Mutating an antibody against a KTSC domain protein

Target, a KTSC domain-containing protein from Flavobacteriaceae: MEKYSNKRGNSPITYFQIENNRIIVQFKEGKSYTYSHLKAGRHHVEQMKTLARTGSGLCAYITQNVRFKYD

Starting antibody Fv: VH: QVQLVQSGAEVKKPGSSVKVSCKVSGGIFNFYILNWVRQAPGQGLEWMGRIILFNGNTNYAQKFQGRVTITADESTSTAYMELSSLRSEDTAVYYCARELIPGFEQIWGQGTMVTVSS VL: DIQMTQSPSSLSASVGDRVTITCQASQDISSYLNWYQHKPGKAPNLLISDATTLQTGVPSRFSGSGSGTHFTFTISSLQPEDIATYYCQHEDMGSSWTFGQGTKLEIK

This is the structural model for those sequences.
Amino acid sequence: MEKYSNKRGNSPITYFQIENNRIIVQFKEGKSYTYSHLKAGRHHVEQMKTLARTGSGLCAYITQNVRFKYD
Amino acid sequence: QVQLVQSGAEVKKPGSSVKVSCKVSGGIFNFYILNWVRQAPGQGLEWMGRIILFNGNTNYAQKFQGRVTITADESTSTAYMELSSLRSEDTAVYYCARELIPGFEQIWGQGTMVTVSS
Amino acid sequence: DIQMTQSPSSLSASVGDRVTITCQASQDISSYLNWYQHKPGKAPNLLISDATTLQTGVPSRFSGSGSGTHFTFTISSLQPEDIATYYCQHEDMGSSWTFGQGTKLEIK
Repeated sequence: MEKYSNKRGNSPITYFQIENNRIIVQFKEGKSYTYSHLKAGRHHVEQMKTLARTGSGLCAYITQNVRFKYD
Repeated sequence: QVQLVQSGAEVKKPGSSVKVSCKVSGGIFNFYILNWVRQAPGQGLEWMGRIILFNGNTNYAQKFQGRVTITADESTSTAYMELSSLRSEDTAVYYCARELIPGFEQIWGQGTMVTVSS
Repeated sequence: DIQMTQSPSSLSASVGDRVTITCQASQDISSYLNWYQHKPGKAPNLLISDATTLQTGVPSRFSGSGSGTHFTFTISSLQPEDIATYYCQHEDMGSSWTFGQGTKLEIK
């Protein structure tokens, strides 16, 4: 897993892992959620990969677009 | 165990304000959504608004826009709902409810009775 | 504004009966509908999320179905402890909640 930069300093996201068809996101209490192309949709997963690498806006994106769409 | 403990019952006069607190214990405060819901006697559940605790963003039901303010204090792990210009129809039990981001887990406070009477 | 309309407003049934409650949304809400149980003197309790997903610890006699604008909540065999008011609720992706008016369930 790669460390989430958390550039704004206020995100609960700690780590992420990018795979071809999914992204795995780890939150502060150690809980991890997997967002696959199948469940969350390709467009959302690819946007989440971009935000994860950027280190800003990933938690807000999840909350607004894919909150319940994890595996 | 995470718990939401709300402030005690209040009796208020019409035209005044009430501020109900909701303390989150036993968990990380910041990655949750906190909702406020009320129930007047003989009526159904009514959503008032919510705050996203990690960034402070709020959204209020149209009915309460301009009268309700939801805030949070991370240093005390406490959220607040303030309702102004109280009327008798604001007599209700007020609940806070926490939702885990991104999951479905919910924890509810015990409720706070607010009575508005002359 | 999305409105949620439950039917019936109240219901009386016997232990062991199959109970069905419906919820109609004023516009297409996909599957973003939850079901709650609310007993007097207690906080509301989430039973079903995303139209069909049973919450942890909720008995299997509870179920939900539907999508779009028409949703159904079912208790397959009513138990004495199921006396409550039941609400449907739309959640707009963490932005807002909208409750139906509720269905009061009593046992004969």

The site combined a helical stretch (C59, A60, T63 to N65), strand aromatics (F27, Y33) and loops (N10 to P12, K28, E29, V66 to Y70). Antibody residues are marked heavy or light and numbered sequentially along each chain; unmarked residues are the target's. All structures and binding effects here were computed, and none was measured.

Heavy P102->D replaced a CDR-H3 proline nestled against F27, Y33, R67 and Y70. Due to this mutation, the predicted interaction was severely undermined. No reliable pose emerged, but a largely aromatic pocket would probably compensate poorly for stripping water from a carboxylate.

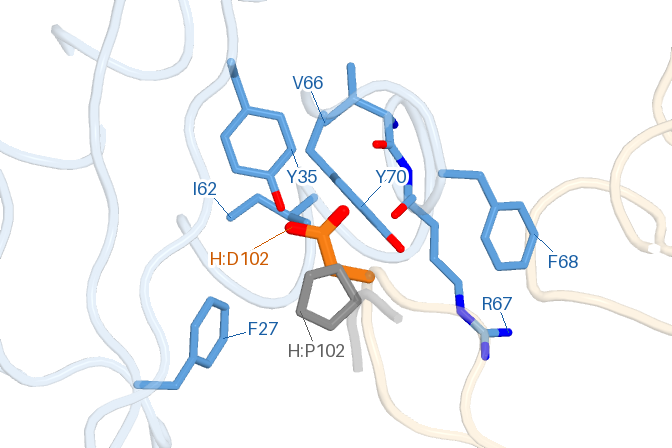
Heavy P102->D overlaid on the earlier pose near F27, R67 and Y70, with the old side chain gray, the new one orange and target residues blue. Here and below, any dashes link polar atoms that lie close in one sampled model; the text follows the consensus of the predictions, so the two can differ.

Heavy I101->R/F104->I changed an isoleucine that grazed F27, C59 and T63 and a phenylalanine resting on F68. The pair was likely a major setback. The model could not place this design with confidence, and neither mutation could be blamed individually.

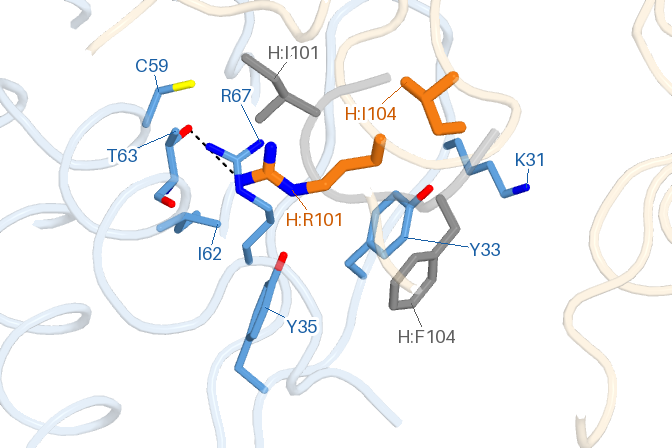
Heavy I101->R/F104->I near Y33, C59, T63 and R67.

Heavy P102->G/E105->D removed the same proline and shortened a glutamate that formed a salt bridge with K31. Predicted binding regressed from the working design. The pose was uncertain; lost proline packing, a looser loop or aspartate's shorter reach could each have contributed.

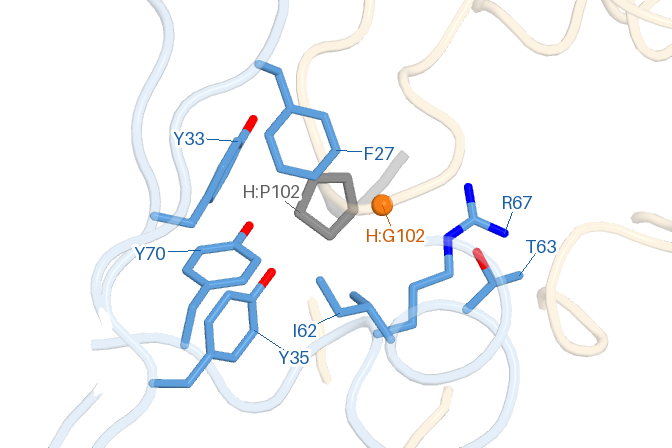
Heavy P102->G near F27, Y33 and Y70.

Heavy G103->A added a methyl group where the backbone hydrogen-bonded to R67. The modelled interaction was essentially undisturbed, and the mutation was not kept. Alanine touched Y33, perhaps offsetting the loss of that bond and of heavy I28's contact with E29.

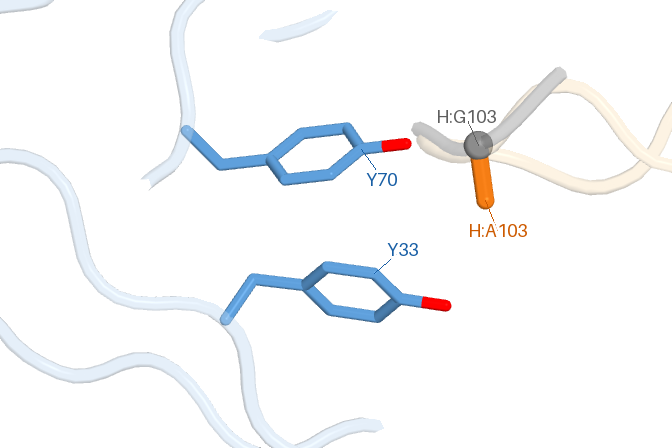
Heavy G103->A beside Y33 and Y70.

Heavy F54->W/I101->V enlarged a CDR-H2 ring lying against P12 and C59, with a backbone bond to N10, and trimmed the isoleucine near T63. This was likely a setback. Without a dependable pose, the contacts offered no explanation.

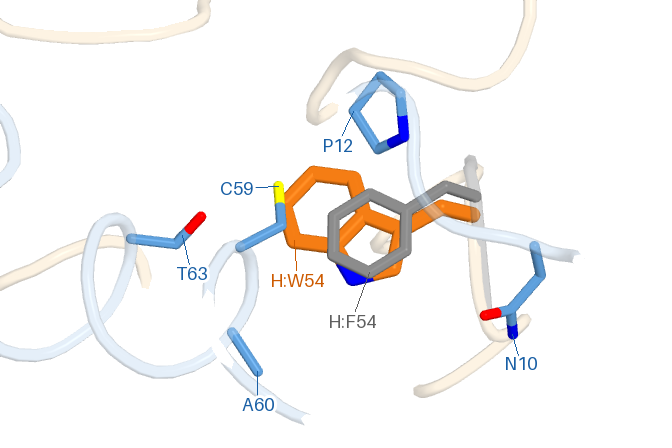
Heavy F54->W overlaid on the earlier pose near N10, P12 and C59.

Heavy I33->E altered a CDR-H1 residue that just brushed T63 and R67. Binding was predicted to fall far below that of the working design. No trustworthy pose resulted. Despite the nearby arginine, this position may be too sheltered for a charge.

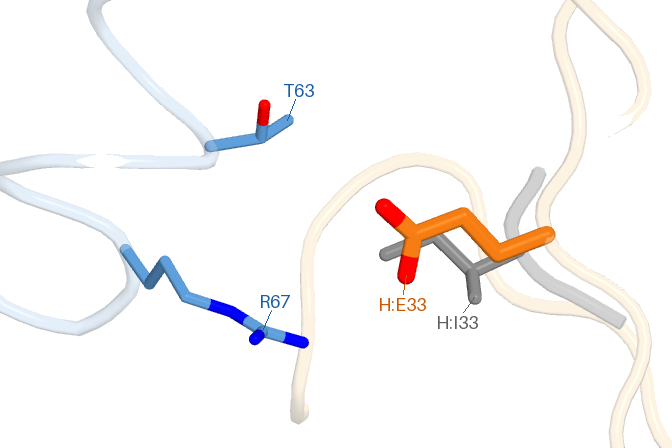
Heavy I33->E beside T63 and R67.

Heavy P102->E put a longer acid in place of the proline among F27, Y33 and Y70. The mutation undermined the predicted interaction. The pose was again unresolved, and extra reach apparently did not make an acid a good substitute for the compact, nonpolar ring.

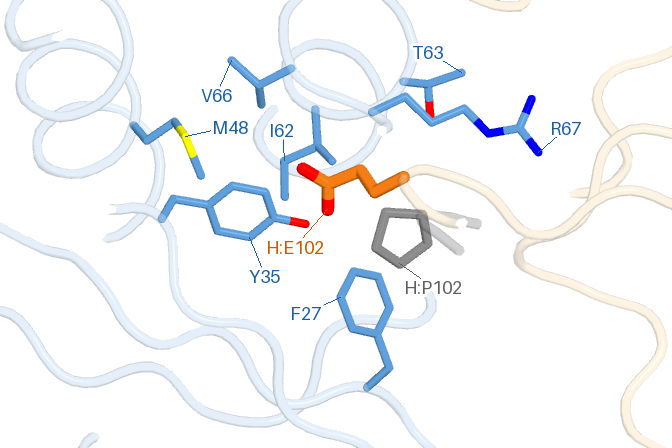
Heavy P102->E overlaid on the earlier pose near F27, I62 and R67.

Heavy N55->S/light M93->Y changed an asparagine at the fringe of N10 and a CDR-L3 methionine leaning on N65. Together they were likely a large setback. Tyrosine may have been too bulky, but the pose was uncertain and the mutations were not separated.

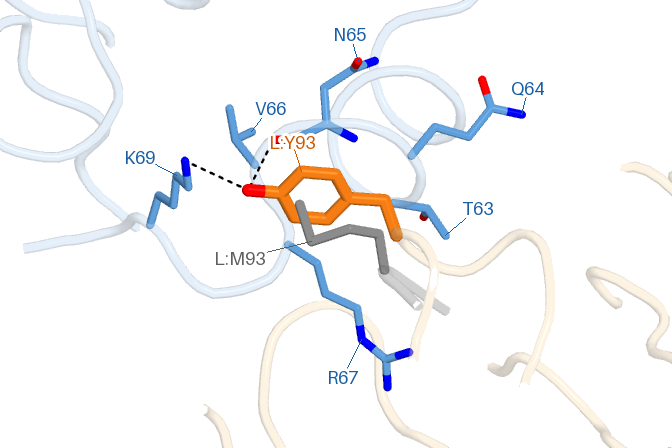
Light M93->Y near N65, R67 and K69.

Heavy F104->R/light M93->Q replaced the ring on F68 and the methionine on N65. Predicted binding improved greatly, and this became the working design. The arginine still lay against F68, while the glutamine kept the N65 contact and hydrogen-bonded to the backbone of N65 and R67. Heavy F31 reached F27, and heavy I101 settled against C59 and gained a backbone bond to R67, as heavy G103 lost its own. An amide can satisfy exposed backbone groups better than methionine, a plausible benefit, though the credit belongs to the pair.

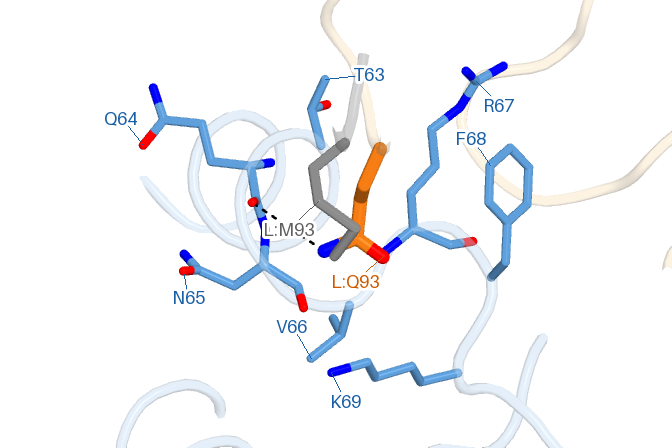
Light M93->Q beside N65, V66 and R67.

Light Q93->D exchanged that backbone-bonding amide for a shorter acid. The predicted interaction was weakened. Aspartate stayed against N65 and formed a salt bridge with K69, but the backbone bonds vanished and heavy R50 came near the like-charged R67. The salt bridge apparently could not repay those costs.

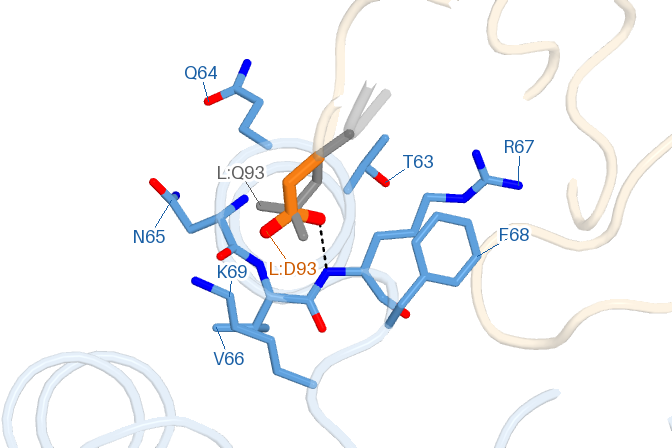
Light Q93->D near N65, R67 and K69.

Heavy F54->T removed a ring that now covered N10, P12, C59 and A60. It was likely a severe setback. Threonine preserved the backbone bond to N10 but none of the packing, and heavy I28 and heavy N30 lost their bonds to E29 and N10. New contacts with T63, Q64 and R67 elsewhere seemingly could not replace the ring's broad nonpolar surface.

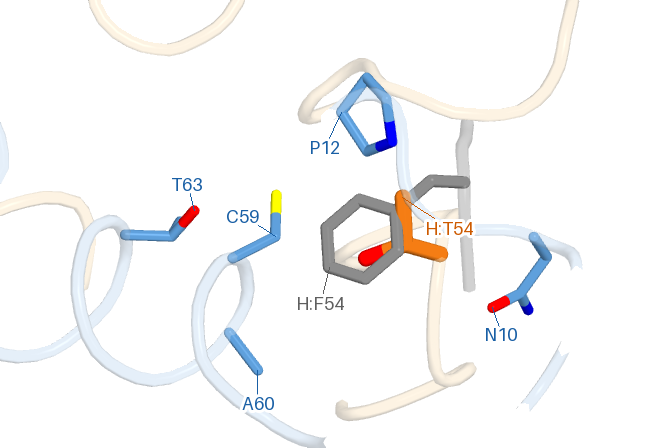
Heavy F54->T near P12, C59 and A60.

Heavy P102->L offered a larger hydrophobe where proline met F27, Y33 and Y70 and made a backbone bond to Y33. Modelled binding fell behind the working design. Leucine touched F27, Y33, I62 and R67, but the backbone bond moved to Y70, and heavy I28 let go of K28 and E29. Since every replacement fared worse, proline's shape and rigidity probably mattered beyond its hydrophobicity.

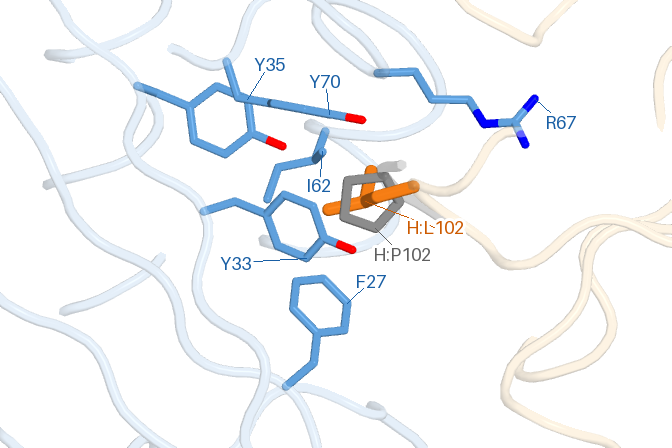
Heavy P102->L among F27, Y33, I62 and Y70.

Heavy F54->W, this time alone, enlarged the ring over N10, P12, C59 and A60. Due to this mutation, the computed interaction was undermined. Tryptophan retained the backbone bond to N10 but packed only against C59, and heavy N30 lost its bond to N10. With both smaller and larger residues faring worse, the patch seemed sized for phenylalanine.

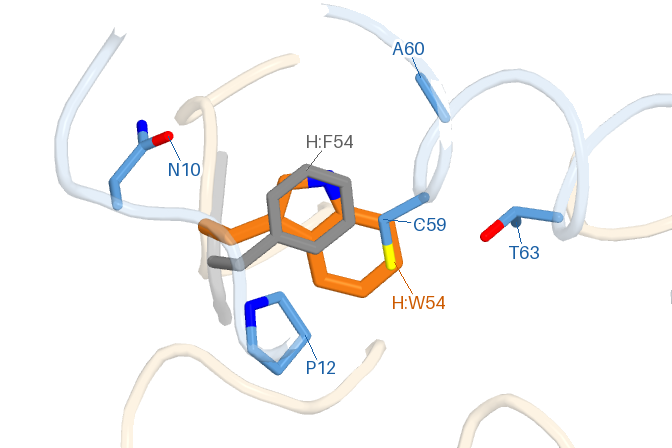
Heavy F54->W near N10, P12 and C59.

Heavy I101->L/light Q93->D changed the isoleucine that touched C59 and bonded to R67, along with the glutamine on N65. The combination was likely a major setback. Leucine shifted to T63 and lost the bond, while aspartate only skimmed the target. The drop exceeded that for aspartate alone, suggesting that leucine added to the cost.

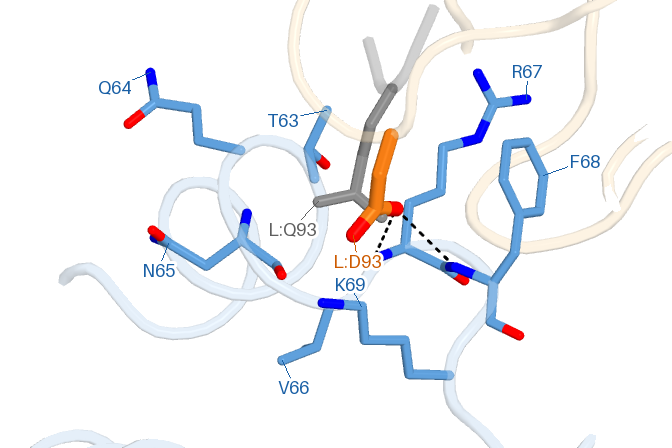
Light Q93->D near N65, F68 and K69.

Heavy F31->L shrank a CDR-H1 ring that contacted P12, F27 and K31. Predicted binding improved on the working design, and the mutation was carried forward. Leucine kept P12 and F27 and met E29 instead of K31. It may have fitted more comfortably, but the contacts did not explain the gain: heavy I28 lost its bond to E29, and heavy L100 and heavy P102 lost contact with K31 and Y70, respectively.

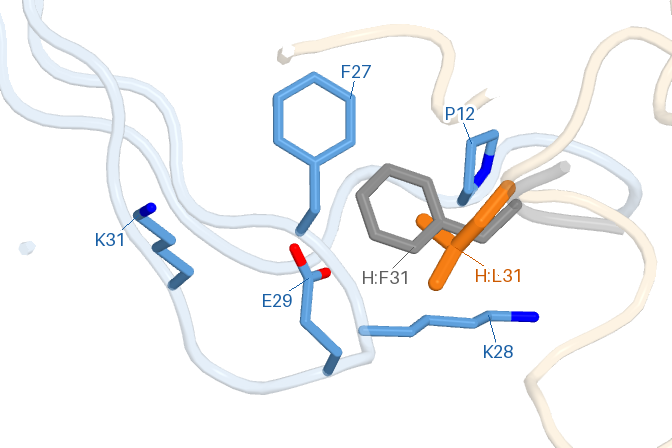
Heavy F31->L among P12, F27 and E29.

Heavy I101->L, now alone, moved the branch point of the side chain touching C59, where the backbone bonded to R67. The predicted interaction suffered. Leucine again traded both contacts for T63, and light Q93 lost a bond to the backbone of V66. Isoleucine's particular shape probably helped position the loop.

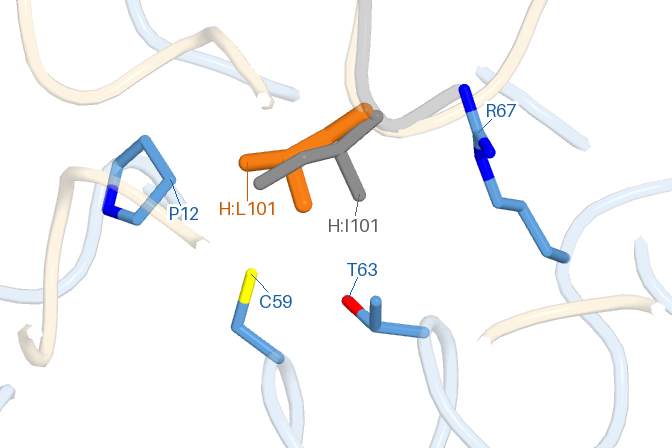
Heavy I101->L near C59, T63 and R67.

The best design carried heavy F31->L/F104->R and light M93->Q. It had a confidently modelled interface and was predicted to bind far better than the start.

Final sequence: VH: QVQLVQSGAEVKKPGSSVKVSCKVSGGIFNLYILNWVRQAPGQGLEWMGRIILFNGNTNYAQKFQGRVTITADESTSTAYMELSSLRSEDTAVYYCARELIPGREQIWGQGTMVTVSS VL: DIQMTQSPSSLSASVGDRVTITCQASQDISSYLNWYQHKPGKAPNLLISDATTLQTGVPSRFSGSGSGTHFTFTISSLQPEDIATYYCQHEDQGSSWTFGQGTKLEIK

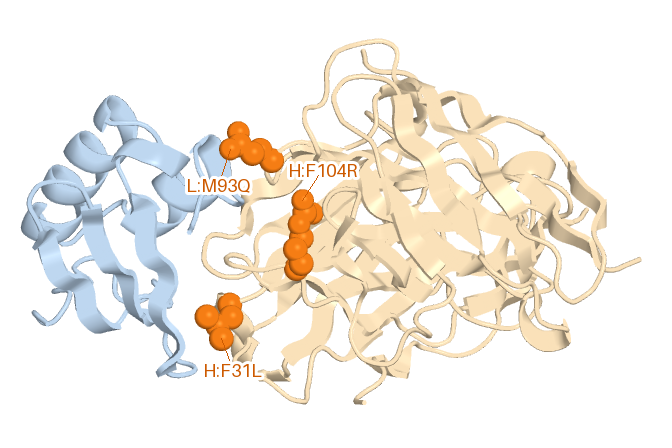
The final complex, with the target pale blue, the antibody pale orange and the mutated side chains as orange spheres.

The predictions favor closely fitted nonpolar side chains in the heavy loops: proline at heavy 102 against F27 and Y33, isoleucine at heavy 101 against C59, phenylalanine at heavy 54 over P12, C59 and A60, and leucine at heavy 31 against P12 and F27. R67 was the polar hub, held by salt bridges from heavy E99 and light E91 and by backbone bonds from heavy L100 and heavy I101. Beside it, the predictions favor glutamine at light 93 for the backbone around N65, together with arginine at heavy 104 against F68. They disfavor acids at heavy 33, heavy 102 and light 93, despite the target's nearby positive charges, and even conservative changes of size or shape at heavy 54 and heavy 101.